# Substitutions in a minibinder against a MarR family regulator

The starting design is a 69-residue minibinder, modelled against a MarR family winged helix-turn-helix transcriptional regulator from Motilimonas.

Target sequence: MSKVLLSSTEEIIDKMKQNWFISDASEIAVKIHRLHHFYLEELNSVIQPSQLTVAEFNVLMSLRRESAPQQLTPKNIAKYLLFSSGGLTKIINKLISKGLIVDAPNPQDQRSKTLLLTHEGCSLVESLYYDLNQVREQNVSVLSVDEMLELNRLLSKIIKKKSTIY

Starting design: ERKKNFPKNWTDEEYDEYFETAYAAADQASSPENRKNAKALLEDFLVFLEERGKATEDQRRRAEDLLRS

Folding the sequences together gives this model.
């Protein structure tokens, strides 16, 4: 009971305004932090029944969304996921043992490997992504189309500034 | 049974590159697990190409020989 009541972002912000201070930028930060928590809970709830980790799911997603011919080196995947190559090797081996991906000689550099989805890997990630999209659409259904477009524009503007800093 | 659909909007060159990569994965498999996965992938992709009329006689013959081994 009390833990559910403590999830109110507006209560936290109101207490800051009432008893101390909070800037507009800090209100945004509190709200983004809370939304990130909700997003992560949603993601875990969708993928947990498939016995995948978030890292494994993200590898499958990286391969599924890649342009033709839909293959990626571990180095490229590590760049997308901000993992060291050693951490990614364990994930890749687990996905191979689950029958969800294969490795192949890289046609551009035979000393390296490239990765492809199996049929089962592709089917799994597509199913999970469709389920995830349904949950995400319901969670933002309180926004109008125009509000959603504006929110996306504003978030992109902030992200672009931070990407130019390193 | 009908296998998972591969992308239908690739160029013939992209399909050929994918075929060669899938073939190499099975032919030069890094482990027994990867060989099993790679052979299944190659078989699925050959079926996909056949159904679209894009499998060459050379691709068919090479894949058939490899899958039989």

The binder's N-terminal loop lies against target H119, C122 and the A68–Q70 loop. Its first helix runs from target A68 past Q71 and L116 to P105, and its second crosses the target strand carrying I101, V102 and D103. All structures and binding outcomes here come from computation, not measurement.

Each round makes substitutions in the parent sequence, the best design up to that point, and is compared with it.

## Round 1: W10Y/N37Q

The model says W10Y/N37Q greatly weakens the interface, and the parent sequence stays. In the parent, binder loop residue W10 rests on target A68, P69 and Q70, while N37 in helix 2 hydrogen-bonds to the backbone of target I96 and I101. The variant cannot be placed reliably. A smaller ring may cover the loop less well, or a longer amide may overshoot its partners.

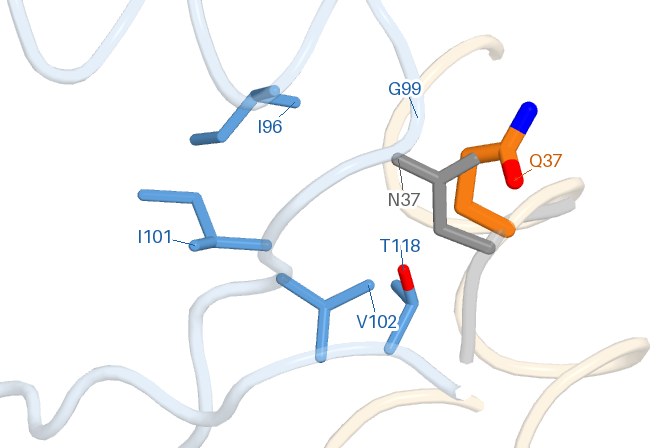
Binder N37Q near target I96, G99, I101, V102 and T118, with the old side chain gray, the new one orange and target residues blue. Here and below, any dashes link polar atoms that lie close in one sampled model; the description keeps to bonds found in a majority of the models.

## Round 2: E17K/N34L

The predicted effect of E17K/N34L on binding is detrimental, so the pair is dropped. Binder E17, in helix 1, lies against target P69. N34, in helix 2, touches target V102 and hydrogen-bonds to both the side chain and backbone of D103. No dependable bound arrangement emerges. Leucine cannot make those bonds, a plausible cause, although the charge reversal at 17 may contribute.

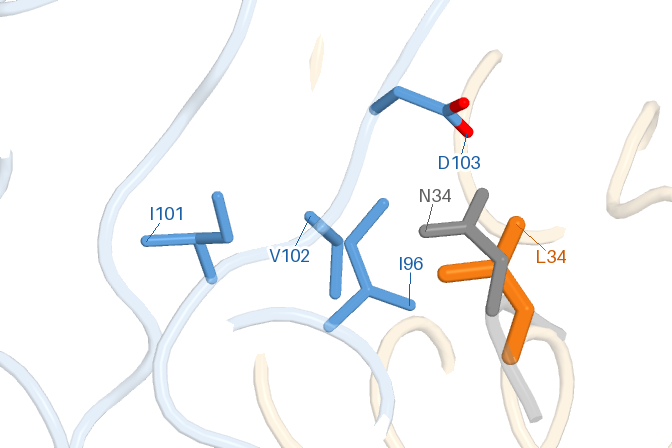
Binder N34L near target I96, I101, V102 and D103.

## Round 3: K3E/E14D/N37Y

The K3E/E14D/N37Y variant's affinity is estimated to be close to that of the parent sequence, which is retained. Binder position 3 gives up a faint contact with target H119, and D14 still meets target A68. Y37 touches target G99 but loses the asparagine's backbone hydrogen bonds, and binder N34 fits less closely against target D103. The bonds from position 37 therefore seem dispensable in this combination.

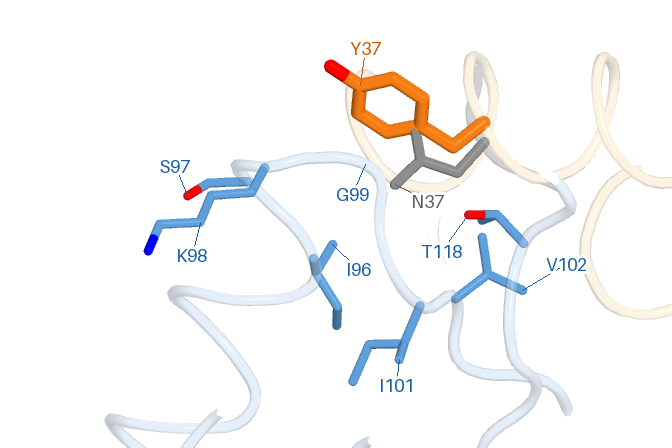
Binder N37Y beside target I96 through G99, I101, V102 and T118.

## Round 4: K4L/E14W

The K4L/E14W variant shows essentially unchanged predicted binding and is not kept. Binder K4 lies against target H119 and C122, with a backbone hydrogen bond to H119, which L4 merely grazes. Binder K3 takes over that bond and N5 gains one to target E126, suggesting that the loop rearranges to compensate. W14 still contacts only target A68, and binder N37 leaves target T118.

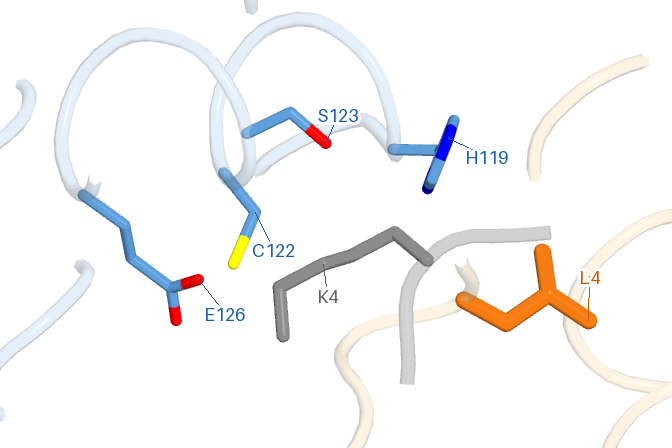
Binder K4L near target H119, C122, S123 and E126.

## Round 5: T21N/A24L

Per the model, T21N/A24L probably lowers affinity, and it is discarded. Both sites are in binder helix 1: T21 hydrogen-bonds to target Q71 and touches L116, while A24 meets target P105. The variant's position on the target is uncertain. Asparagine lacks threonine's methyl group, and leucine may be too bulky beside the proline.

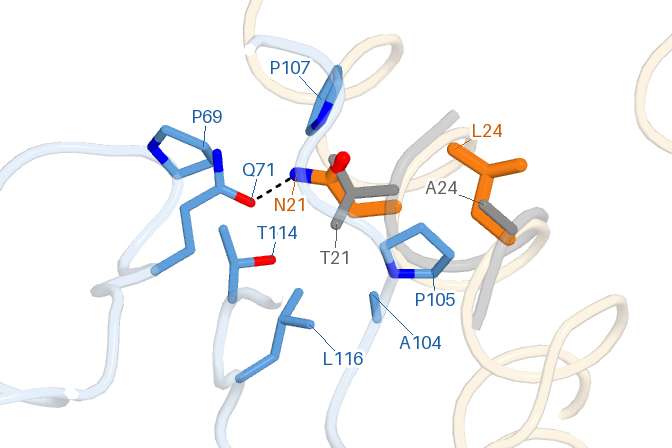
Binder T21N/A24L near target Q71, P105, L116 and their neighbors.

## Round 6: P7Y/E14Y

When P7Y/E14Y is introduced, predicted binding improves, and this variant becomes the parent sequence. Y14 extends the helix 1 contact from target A68 to P69, a nonpolar surface suited to an aromatic ring. Y7 makes no lasting contact, whereas P7 brushed target Q70. Nearby, however, binder F6 settles against target Q70 and C122, and K3 against H119, while binder N37 leaves target V102. Removing the proline may let the loop sit better, but the two substitutions cannot be separated.

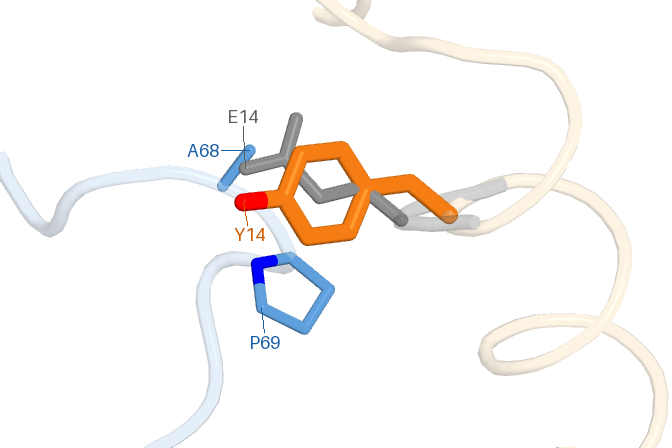
Binder E14Y beside target A68 and P69.

## Round 7: T21L/N34W/D44Y

The model says T21L/N34W/D44Y weakens the interface severely, so the parent sequence stands. Several contacts are new: binder L21 reaches target P107, W34 reaches I96, and Y44 in helix 2 hydrogen-bonds to H119. But position 34 loses its hydrogen bonds to target D103, as does binder S30, and binder Y18 shifts from target L116 to L117. The gains apparently cannot repay these losses, particularly around the aspartate.

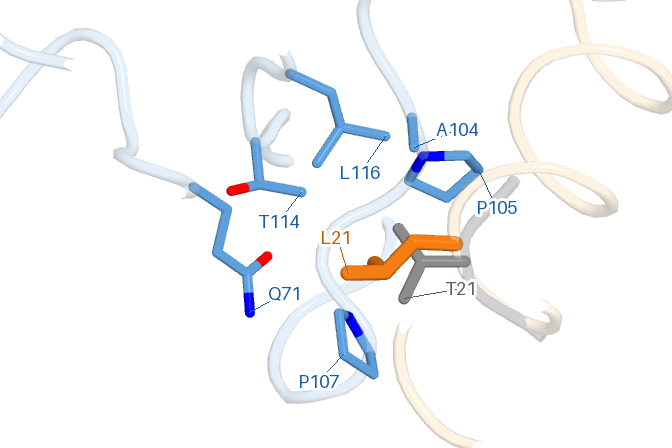
Binder T21L near target Q71, P105, P107 and L116.

## Round 8: S30Y/N34F

The computed effect of S30Y/N34F is strongly detrimental, and neither substitution is kept. Binder S30, in the loop between the helices, and N34 both hydrogen-bond to target D103. With aromatic rings at both sites, the model finds no convincing complex. The rings may crowd the aspartate while depriving it of polar partners.

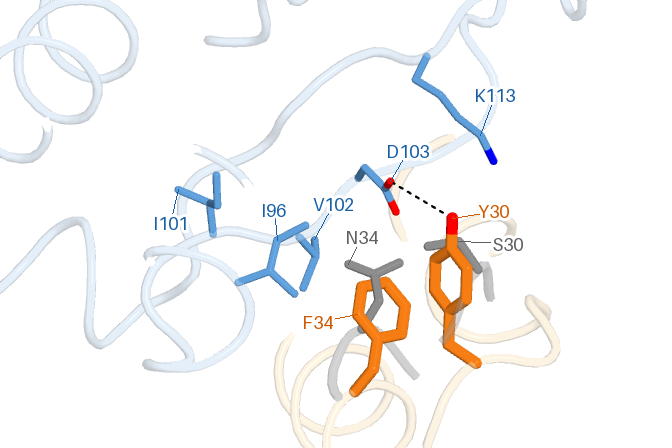
Binder S30Y/N34F near target I96, V102, D103 and K113.

## Round 9: R2Q/A24G/N34H

The R2Q/A24G/N34H variant's affinity is estimated to be far below that of the parent sequence, which remains. In the parent, binder R2 touches target S123, A24 touches P105, and N34 bonds to D103. The variant has no reliable placement. Histidine can form hydrogen bonds but may lack the geometry needed here, and glycine both removes a methyl contact and tends to loosen helices.

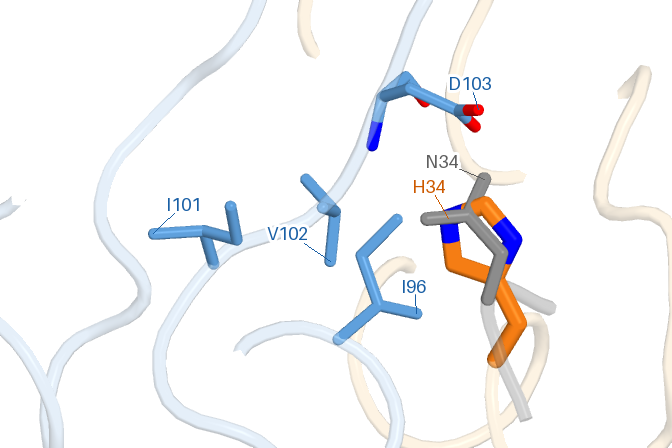
Binder N34H near target I96, I101, V102 and D103.

## Round 10: E33K/D44H

The E33K/D44H variant shows about the same predicted binding and is not adopted. These helix 2 sites have only glancing contacts in the parent sequence. Now binder K33 lies along target I96 and S97, and H44 hydrogen-bonds to target H119. Meanwhile binder K3, N34 and L41 lose close contact with target H119, D103 and V102, respectively, so gains and losses may cancel.

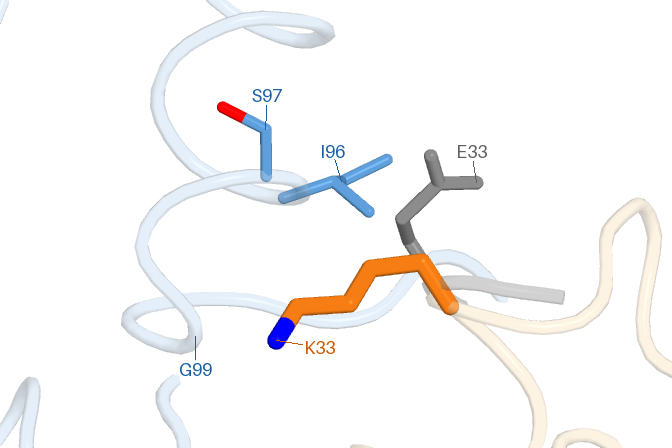
Binder E33K near target I96, S97 and G99.

## Round 11: E33D/L41F

Per the model, E33D/L41F probably lowers affinity sharply, and the pair is rejected. Binder E33 only skims target I96, but L41 in helix 2 nestles against target V102 and L116. The variant cannot be docked with any certainty. Since position 33 has accepted lysine, the likelier cause is a rigid phenylalanine ring that does not fit the leucine's space.

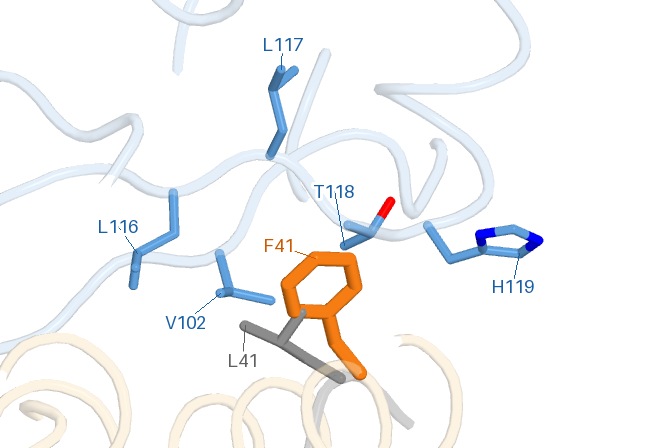
Binder L41F near target V102 and L116 through H119.

## Round 12: N5D/A38V

When N5D/A38V is introduced, predicted binding declines, leaving the parent sequence in place. Binder loop position 5 just brushes target R64 both before and after. In helix 2, V38 meets target V102 more fully than alanine does, and binder N37 regains that contact too, but T21 loses target L116. Extra bulk under one helix may lift the other, though this is only an inference.

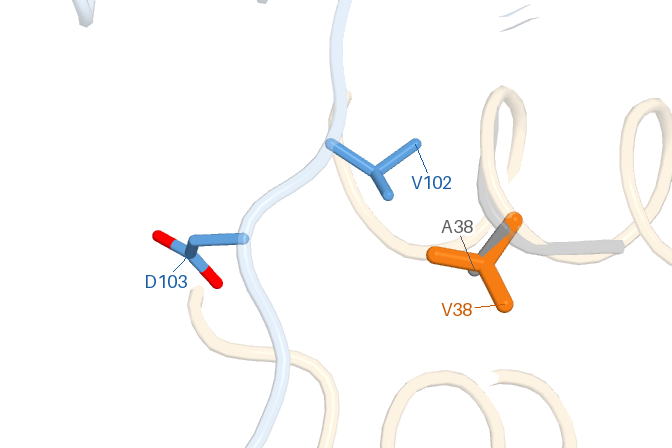
Binder A38V beside target V102 and D103.

## Round 13: E17V/Y18F/A38L

The model says E17V/Y18F/A38L weakens the interface drastically, and all three are dropped. In the parent sequence, binder Y18 in helix 1 rests on target L116, while E17 and A38 lightly touch target P69 and V102, respectively. No trustworthy complex is obtained. Leucine at 38 may overfill a tight spot, echoing the valine, but the losses of a charge and a hydroxyl are not tested separately.

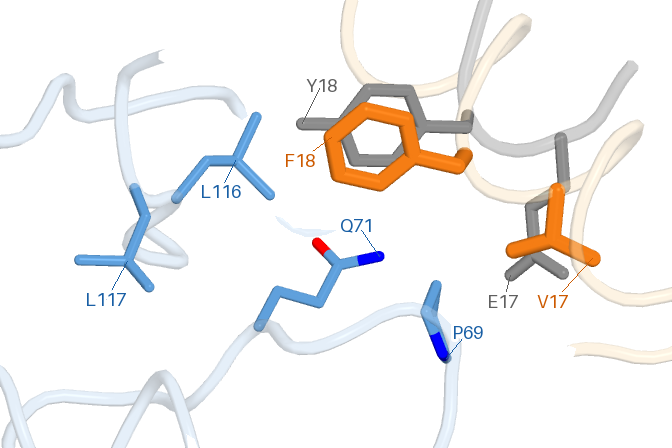
Binder E17V/Y18F near target P69, Q71, L116 and L117.

## Round 14: N34K/N37Y/A38G

The predicted effect of N34K/N37Y/A38G is highly unfavorable, so the parent sequence is unchanged. These substitutions alter the helix 2 face that meets target I96 and I101 through D103, and the variant's placement is unresolved. N37Y is tolerated in round 3, which points toward the loss of binder N34's hydrogen bonds or a helix destabilized by glycine.

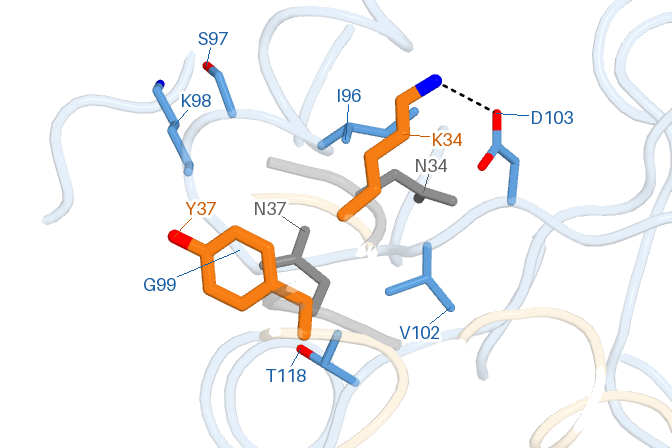
Binder N34K/N37Y near target I96, G99, V102, D103 and T118.

## Round 15: A25Y/N34K

The A25Y/N34K variant's affinity is estimated to be much lower than that of the parent sequence, and it is set aside. Binder A25 in helix 1 sits against target A104, where tyrosine may not fit. Lysine at 34 could in principle pair with target D103, yet again no credible complex appears. Opposite charge may be a poor replacement for a short amide that also bonds to the backbone.

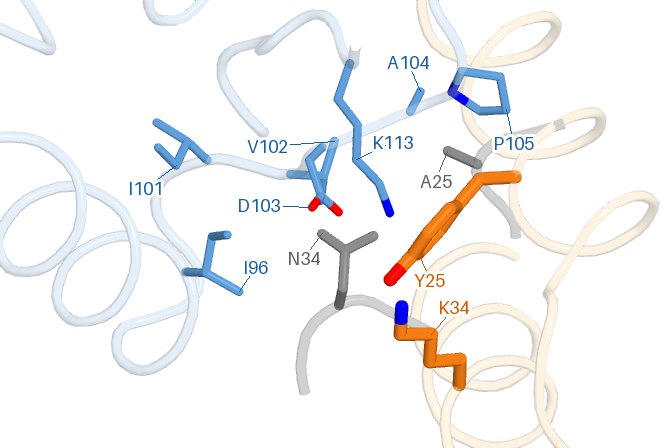
Binder A25Y/N34K near target V102, D103, A104 and P105.

## Round 16: K4L/N5F/Y18M

The K4L/N5F/Y18M variant shows better predicted binding and becomes the parent sequence. Binder position 4 has no persistent target contact before or after, position 5 loses its faint contact with target R64, and binder K3 leaves target H119. M18 keeps the tyrosine's contact with target L116. Flexible methionine may fit that leucine more comfortably, but the contacts do not explain the gain.

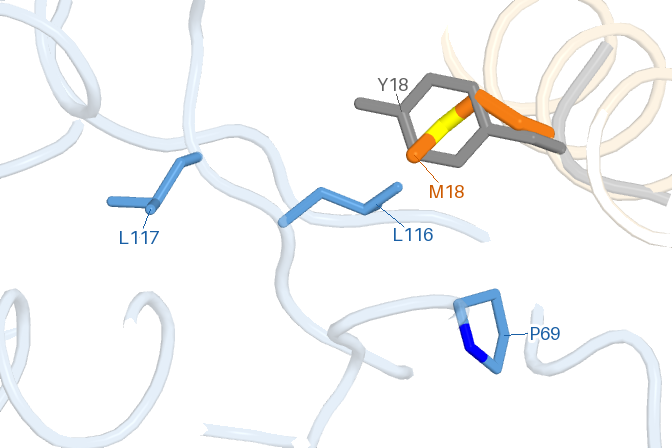
Binder Y18M near target P69, L116 and L117.

## Round 17: Y14Q/E17V

Per the model, Y14Q/E17V probably boosts affinity, and both substitutions are carried forward. Binder Q14 keeps target A68 but releases P69. V17 now rests on that proline, whereas the glutamate only skimmed it and target Q71, P107 and Q108. Binder F6 gains target H119 and E126, and T21 closes against target Q71. A compact nonpolar side chain plausibly suits the proline ring, though round 13 shows that E17V is not sufficient in every context.

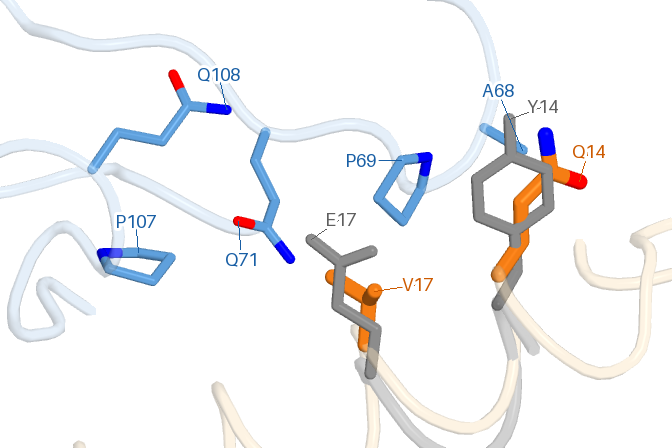
Binder Y14Q/E17V near target A68, P69, Q71, P107 and Q108.

## The resulting design

The best design overall carries K4L/N5F/P7Y/E14Q/E17V/Y18M relative to the start. Its predicted binding is far better than the starting design's, and its interface is modelled with confidence.

Final design: ERKLFFYKNWTDEQYDVMFETAYAAADQASSPENRKNAKALLEDFLVFLEERGKATEDQRRRAEDLLRS

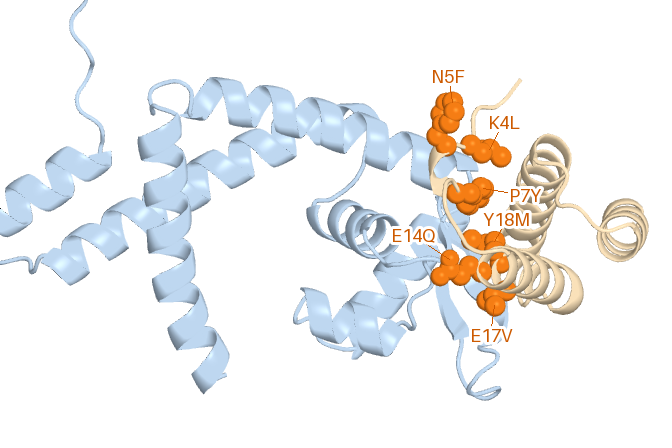
The whole final complex, with the target pale blue, the binder pale orange and the side chains that differ from the start shown as orange spheres.

## What this target wants from a binder

Because substitutions always come in groups, these preferences are inferences. The predictions most consistently favor asparagine at binder position 34, hydrogen-bonded to the side chain and backbone of target D103. Every variant replacing it, whether with leucine, an aromatic residue or lysine, is predicted to bind worse. Binder N37 adds bonds to the target backbone at I96 and I101, but can be replaced in at least one setting.

They also favor modest, largely nonpolar side chains along the helices: binder V17 on target P69, M18 on L116, L41 on V102 and L116, and T21 touching L116 while hydrogen-bonding to Q71. Alanine is favored at binder positions 24, 25 and 38, facing target P105, A104 and V102.

In the binder's N-terminal loop, the favored design keeps aromatic rings, with W10 over target A68, P69 and Q70, and F6 against target H119, C122 and E126. Binder position 14, beside target A68, accepts varied side chains.

The predictions argue against stripping target D103 of its polar partners, enlarging binder L41 or the three alanines, and swapping alanines for glycine. Added contacts at binder positions 33 and 44 bring no predicted gain in the combinations tried, so a new contact is worth judging alongside whatever it displaces.